# Substitutions in an antibody Fv directed at a DUF2171 protein

How can an antibody grip a surface where glutamates lie among small, nonpolar and aromatic side chains? Carboxylates need polar partners when they lose water, while the patches between them call for a close fit. The site belongs to a DUF2171 domain-containing protein from Myxococcia, and the sequence may represent a single domain.

Target: MQAMIEKATIGDHVFLEDGGEEIGAVRQIQRTELVIYVEGAGDFTIPHDAVRAVHYGKVVLDANKLEPRVLSAAQAAHANEINENAPDRPETD

Starting Fv: VH: QVQLVESGGGLVKPGGSLRLSCAASGFTFSNYSMSWVRQAPGKGLEWVGRILNKAYRYTTDYAAPVKGRFTFSRDDSKNTLYLQMSSLKTEDTALYYCTTERRIRGRFHRYLAYWGQGTLVTVSS VL: DIQMTQSPSSLSASVGDRVTITCRASQSISDSLNWYQQKPGKAPKFLIYATSNLAGGVPSRFRGSGSGTDFTLTISSLQPEDFATYYCQQSLFPLGTFGQGTKVEIK

Predicted complex (target, then binder):
């Protein structure tokens, strides 16, 4: 657990599940806590033991160790997302 | 054809107020998060803030220099984005662009896809 | 706040030259780096998202690369329509911070 958080860095993408959709990113790593940004909801401070895994620039959380308001925000990050694939650039020359 | 047309710019004294509008067409305005970006004469780009769509309850984010002085709003029935500015300072002088914020599905790689031509705000004594 | 520093501030080049522009973030932003192109008197246009993904209609001579804090925009063979100012932008957190720009001028 403590070894997992040592692998995390500011800017890592944050997930609730391996292979799931991204919910946000790591904003700060504090002594006993992690500050995460959650899309559409802002910043939340969570305990280090809420980190289940860290690999390849990704932080996977343990939903069972999140406060209800944090879990609700994370689950809602994609609830009403519009399907946008590859973006188009406005016409060039 | 996507169009964003800003209006409402002009000359205003420090401490004054101004309201900018952005009329949108050519896309489903209500589905998109919208942003204001400004560019001071001869300078670079600065993201001023954004207002999310209805699905995110129109949540707003503001850059620190404008927080508490600028207010974003939108009227989805009129396809219009608004910027209410108050307590204006000389450093707010810039060309103000209206932009659409889009994201890649399942990721939070956001980008500013479409831009208007801007409306000039000059704050001078 | 994440600071984005571009280098160089300006450069002069000839049609056909290879041009390289760098962008450095003050902290890791993973791959969340966009590029924009702005021609004089015009609004910026979206060019690249997520480091290396070209927007639709962008010519293949444009290439983005990098990760973490160090990013590069390369134009493999400069064309007349490529003379512009280029901006990088971090897009990991709202609100995305722009670099100060790199002006590419005719030699």

All structures and outcomes here are computed, and only experiments could confirm them. H: and L: mark the binder's heavy and light chains, each numbered sequentially; unprefixed residues are the target's. The starting Fv is the initial running best.

## H:Gly106Glu and L:Leu92Val

This variant scores far below the running best and yields no reliable complex. H:Gly106, in CDR-H3, hydrogen bonds through its backbone to Glu22 and Glu81, while L:Leu92, in CDR-L3, rests against Gly11 and Ala25. A new carboxylate between two glutamates is a plausible cause, although the shorter valine may contribute.

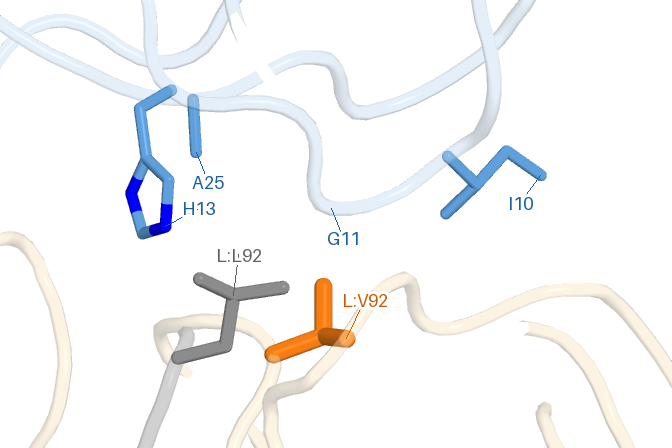
L:Leu92Val near Gly11, His13 and Ala25, with the old side chain gray, the new one orange and target residues blue. In every panel, a dashed line is a polar contact in that particular model; the text follows the consensus of the predictions, so the two can differ.

## H:Phe108Glu and L:Gly56Asp

The pair is predicted to be very harmful, leaving the binding mode unresolved. H:Phe108, in CDR-H3, covers Glu22, Ile23, Gly24, Glu39 and His78, so glutamate would probably lose nonpolar contact and meet repulsion. Aspartate may also disturb the CDR-L2 backbone bonds from L:Gly56 to Pro87 and Arg89.

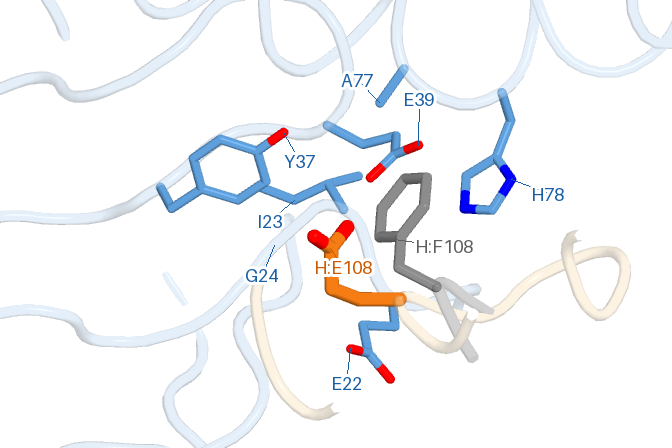
H:Phe108Glu near Glu22, Ile23, Gly24 and Glu39.

## L:Ser28Val and L:Gly56Arg

These substitutions are predicted to be harmless, without displacing the running best. In CDR-L1, valine only grazes Ile10 and Gly11, as serine does. L:Arg56 exchanges the glycine's backbone bonds for contact with Asp88, suggesting that those bonds are replaceable.

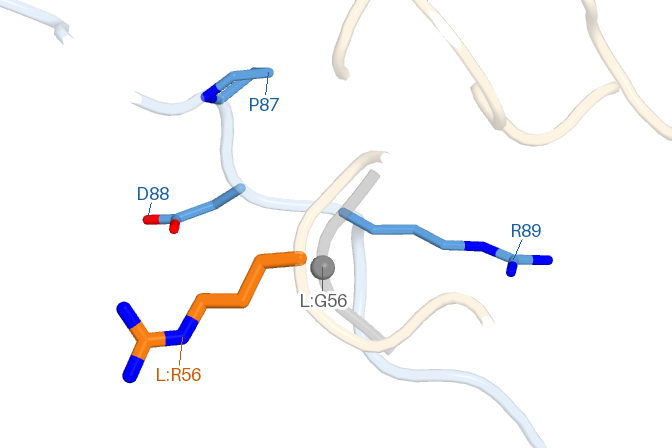
L:Gly56Arg near Pro87, Asp88 and Arg89.

## H:Asn31Thr and H:Arg107Glu

The variant scores level with the running best and is not retained. H:Thr31, in CDR-H1, gives up the asparagine's contact with Ile82. Residue H:107 hardly reaches Glu22 with either charge, which may explain the tolerance. H:Gly106 loses its bond to Glu22, while L:Tyr49 gains one to Arg89.

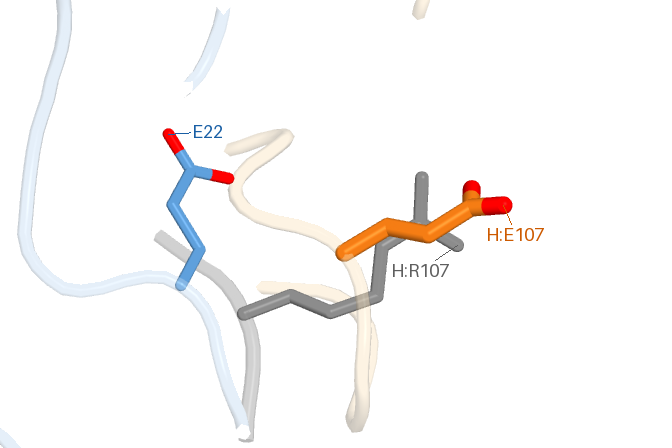
H:Arg107Glu near Glu22.

## H:Gly106Ser and L:Phe93Tyr

Together these are predicted to be harmful. Serine loses the glycine's bonds to Glu22 and Glu81, perhaps because the loop needs a conformation that glycine adopts more easily. In CDR-L3, L:Tyr93 keeps contact with Arg27 and Tyr37 and bonds to the Val26 backbone, but leaves Ala25. Either change could be responsible.

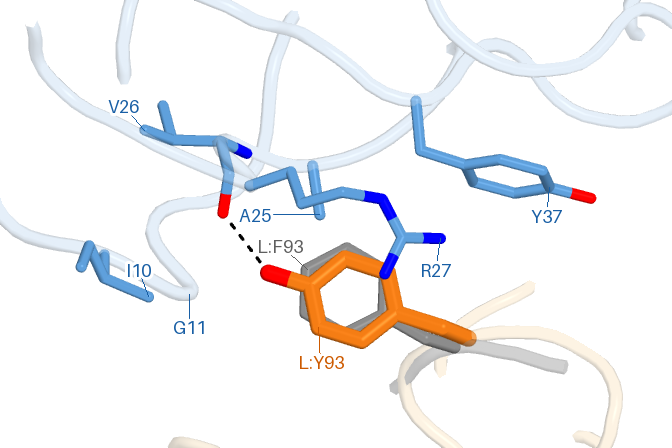
L:Phe93Tyr near Ala25, Val26, Arg27 and Tyr37.

## H:Phe108Asp and L:Ser28Arg

The score falls far below the running best, and no dependable complex emerges. Like glutamate, aspartate at H:108 would put negative charge beside Glu22 and Glu39. That seems a likelier cause than replacing the peripheral L:Ser28, though neither is tested alone.

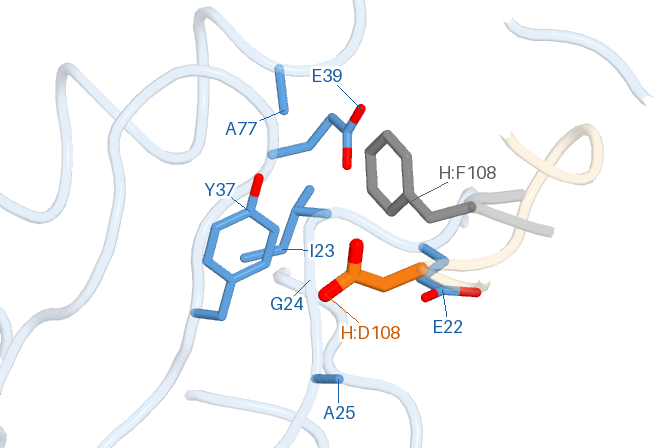
H:Phe108Asp near Glu22, Ile23, Gly24 and Glu39.

## H:Thr59Lys and L:Phe93Arg

This combination is predicted to be strongly harmful, with the Fv's placement uncertain. H:Thr59, in CDR-H2, merely skims Gly40, whereas L:Phe93 lies across Ala25, Val26, Arg27 and Tyr37. Replacing that ring with a cation beside Arg27 is the more evident liability.

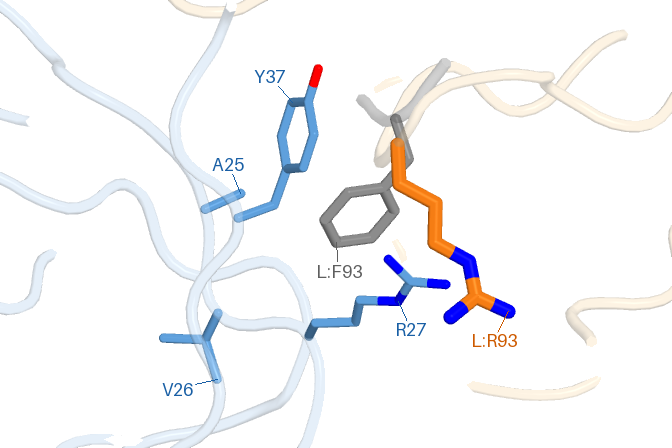
L:Phe93Arg near Ala25, Val26, Arg27 and Tyr37.

## H:Tyr111Phe and L:Gln27Asn

The predicted effect is neutral, and the running best stands. H:Phe111, in CDR-H3, loses the tyrosine's contact with Pro87, and L:Asn27 loses a marginal one with Ile10. Other contacts with Arg89 and Pro90 also lapse, so this end of the target appears forgiving.

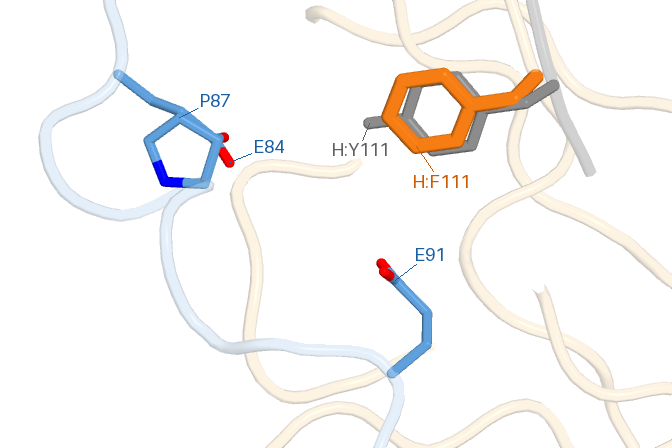
H:Tyr111Phe near Glu84, Pro87 and Glu91.

## H:Ala113Leu and L:Pro94Trp

Scoring far below the running best, this variant has no credible docked structure. H:Ala113 only brushes Pro90, while L:Pro94 sits against Tyr37. Both replacements add bulk, and removing proline may also reshape CDR-L3.

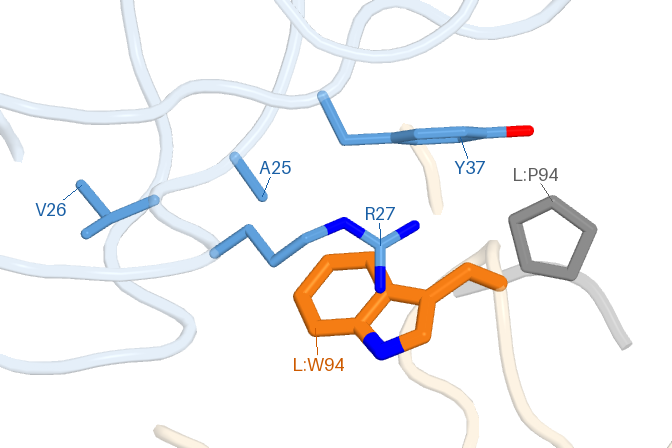
L:Pro94Trp near Ala25, Arg27 and Tyr37.

## H:Phe108Val and L:Ser28Thr

The pair is predicted to be helpful and becomes the running best. H:Val108 gives up His78 but keeps Glu22, Ile23, Gly24 and Glu39, adding a backbone hydrogen bond to Glu22. A smaller nonpolar side chain may let the main chain settle closer. L:Thr28 gains a bond to the Ile10 backbone, so both substitutions could contribute.

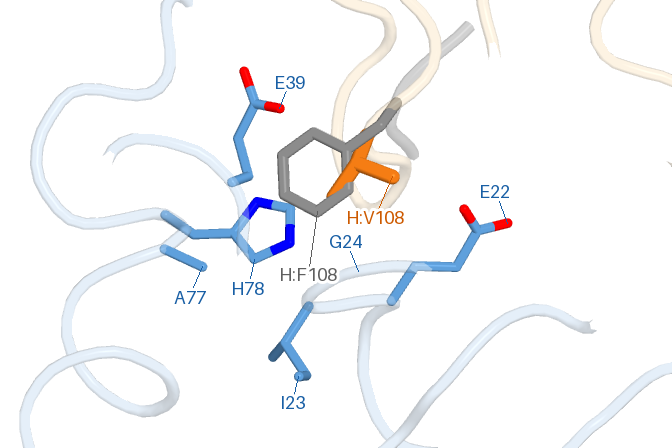
H:Phe108Val near Glu22, Ile23, Glu39 and His78.

## H:Arg102Leu and H:Ile104Arg

This CDR-H3 variant scores above the running best and replaces it. H:Leu102 forfeits a salt bridge to Glu84 and contact with Pro87, and H:Arg104 finds no lasting partner where isoleucine grazed Glu81. Any benefit is probably indirect: H:Arg103 gains a salt bridge to Glu81, H:Tyr32 moves from Ile82 to Ala86, and H:Glu101 no longer crowds the like-charged Glu39.

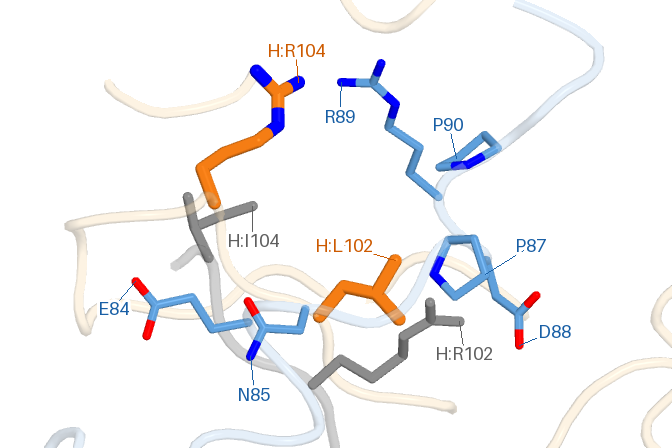
H:Arg102Leu and H:Ile104Arg with Glu84, Pro87 and Asp88.

## H:Leu52Asn and H:Tyr114Glu

A large drop puts this variant below the running best. H:Asn52, in CDR-H2, loses leucine's faint contact with Gly40, and H:Glu114 loses tyrosine's bond to the Arg89 backbone. H:Arg50 also releases Tyr37 and Glu39, a possibly costly loss even though H:Arg103 now pairs with Glu39.

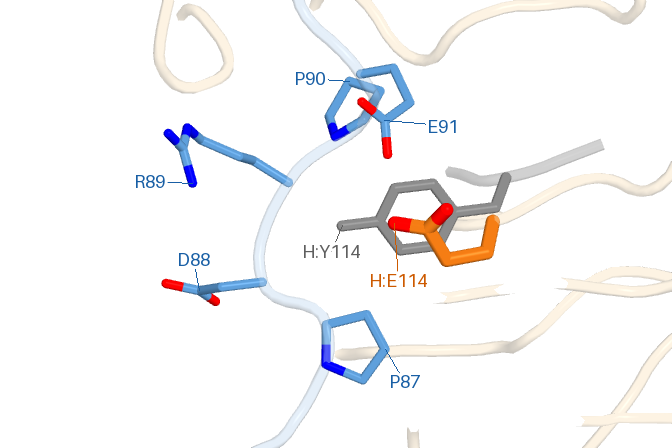
H:Tyr114Glu near Asp88, Arg89 and Pro90.

## H:Leu102Arg and L:Thr28Ser

These reversions are predicted to be harmless but are not carried forward. H:Arg102 bonds to the Ala86 backbone and pairs with Asp88, while L:Ser28 loses threonine's hold on Thr9 and the Ile10 backbone. The effects may cancel, or both may be small.

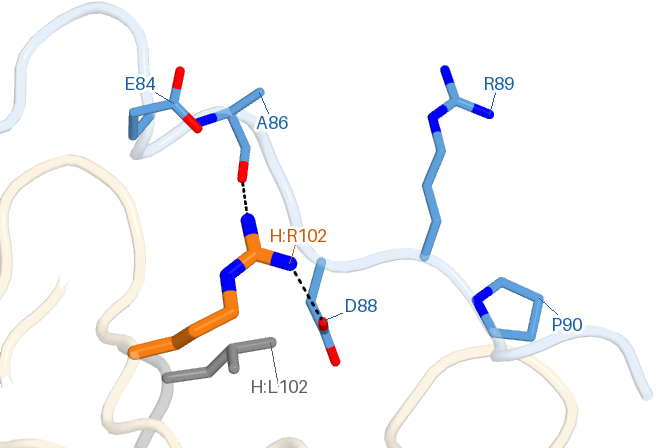
H:Leu102Arg near Glu84, Ala86 and Asp88.

## H:Arg103Phe and L:Pro94Gly

The variant scores below the running best. H:Phe103 lies against His78, Glu81 and Asn83 but cannot reproduce arginine's salt bridge to Glu81 or its bond to the Ala77 backbone. L:Gly94 largely lets go of Tyr37. The Fv shifts and H:Val108 loses its bond to Glu22, so the cost may be spread across the interface.

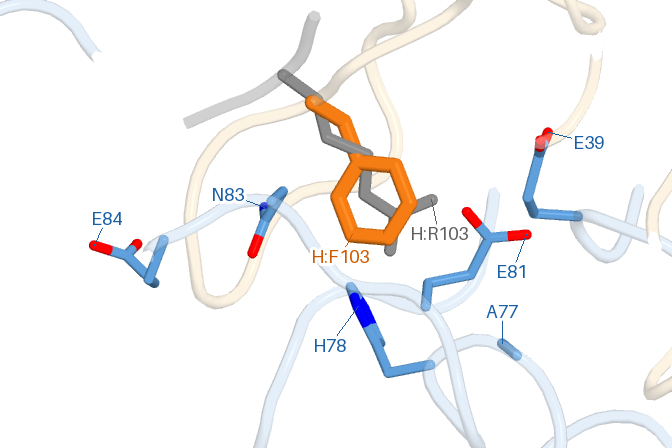
H:Arg103Phe near Ala77, His78, Glu81 and Asn83.

## L:Leu92Val and L:Phe93Leu

Shrinking both residues is predicted to be very harmful. L:Val92 contacts Ile10 and Gly11 but leaves Ala25, and L:Leu93 retains only Tyr37, losing Ala25 and Arg27. The Fv moves, and the H:Arg50 salt bridge to Glu39 breaks. Covering the strand around Ala25 may help hold the whole binder in place.

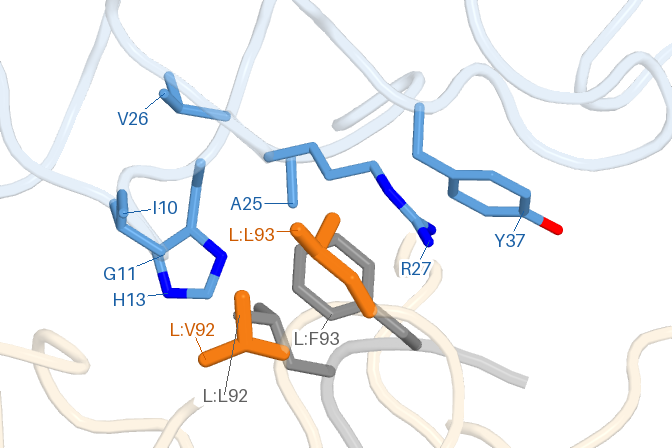
L:Leu92Val and L:Phe93Leu near Gly11, Ala25, Arg27 and Tyr37.

## H:Val108Phe and L:Thr28Ser

Restoring these starting residues is predicted to be harmful. H:Phe108 reaches Gly24 and Ala77 but lacks valine's backbone bond to Glu22, and H:Arg107 loses its salt bridge to that glutamate. L:Ser28 again loses the Ile10 bond. Because this serine is tolerated alongside H:Leu102Arg, the ring is the likelier cause.

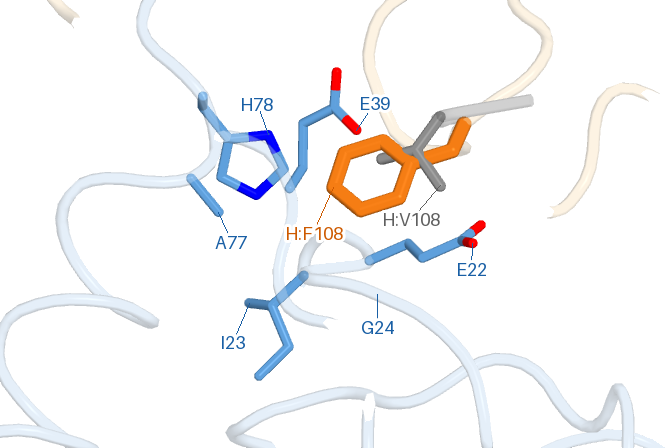
H:Val108Phe near Glu22, Gly24, Glu39 and Ala77.

## H:Tyr32Glu and H:Leu52His

This pair scores far below the running best and cannot be placed reliably on the target. H:Tyr32, in CDR-H1, rests on Ala86, so glutamate would bring negative charge to an already acidic loop. H:Leu52 scarcely meets Gly40, yet both variants replacing it fare badly, hinting at a role in supporting the binder's loops.

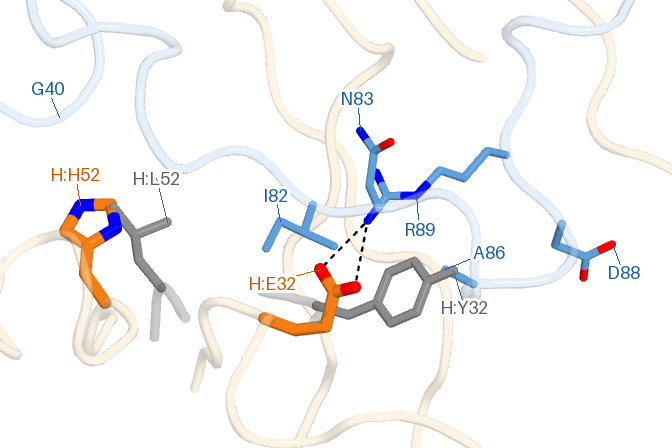
H:Tyr32Glu and H:Leu52His near Gly40, Ala86 and Asp88.

## H:Val108Leu and L:Leu92Ile

These substitutions are predicted to be helpful and give a new running best. H:Leu108 preserves the backbone bond to Glu22 and contacts with Glu22, Ile23 and Glu39. L:Ile92 keeps Gly11 and Ala25 and adds His13, while H:Arg107 reaches Phe15. Improved nonpolar fit may outweigh the like charges now adjacent, H:Glu101 with Glu39 and H:Arg107 with Lys58.

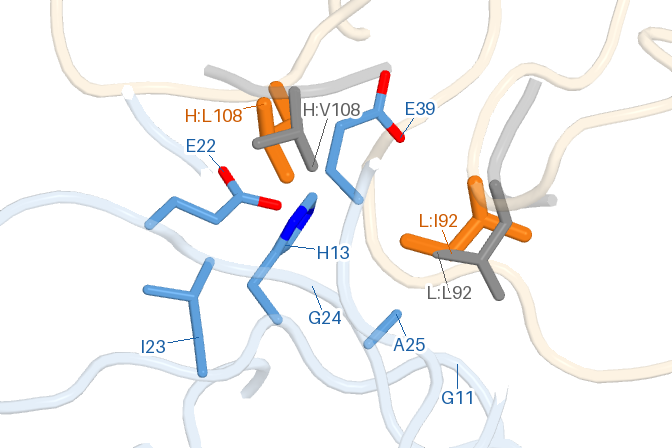
H:Val108Leu and L:Leu92Ile near His13, Glu22, Ala25 and Glu39.

## What the target asks of a binder

The best design overall carries H:Arg102Leu, H:Ile104Arg, H:Phe108Leu, L:Ser28Thr and L:Leu92Ile. It scores far above the start, and its predicted interface is moderately confident.

Final Fv: VH: QVQLVESGGGLVKPGGSLRLSCAASGFTFSNYSMSWVRQAPGKGLEWVGRILNKAYRYTTDYAAPVKGRFTFSRDDSKNTLYLQMSSLKTEDTALYYCTTELRRRGRLHRYLAYWGQGTLVTVSS VL: DIQMTQSPSSLSASVGDRVTITCRASQTISDSLNWYQQKPGKAPKFLIYATSNLAGGVPSRFRGSGSGTDFTLTISSLQPEDFATYYCQQSIFPLGTFGQGTKVEIK

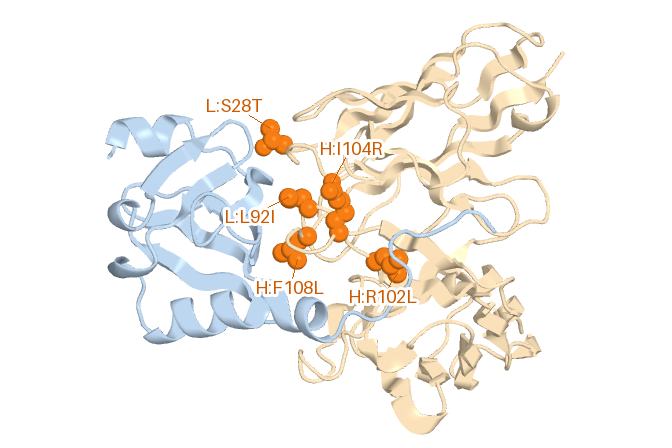
The final complex, with the target pale blue, the binder pale orange and side chains differing from the start as orange spheres.

With every substitution tested in a pair, individual preferences remain inferences. Around Glu22, Ile23 and Glu39, the predictions favor glycine at H:106 and leucine or valine at H:108, both positions bonding to Glu22 through their backbones. Arginines supply the countercharges: H:Arg50 and H:Arg110 for Glu39, and H:Arg103 for Glu81.

From Gly11 and His13 across Ala25 to Tyr37, they favor nonpolar cover from isoleucine or leucine at L:92, phenylalanine at L:93 and proline at L:94. L:Thr28 adds a peripheral hydrogen bond, and H:Tyr32, H:Leu52 and H:Tyr114 appear worth keeping.

The predictions argue against acidic side chains at H:32, H:106, H:108 or H:114, against shrinking L:92 and L:93 together, and against giving up the H:Arg50 contacts with Tyr37 and Glu39.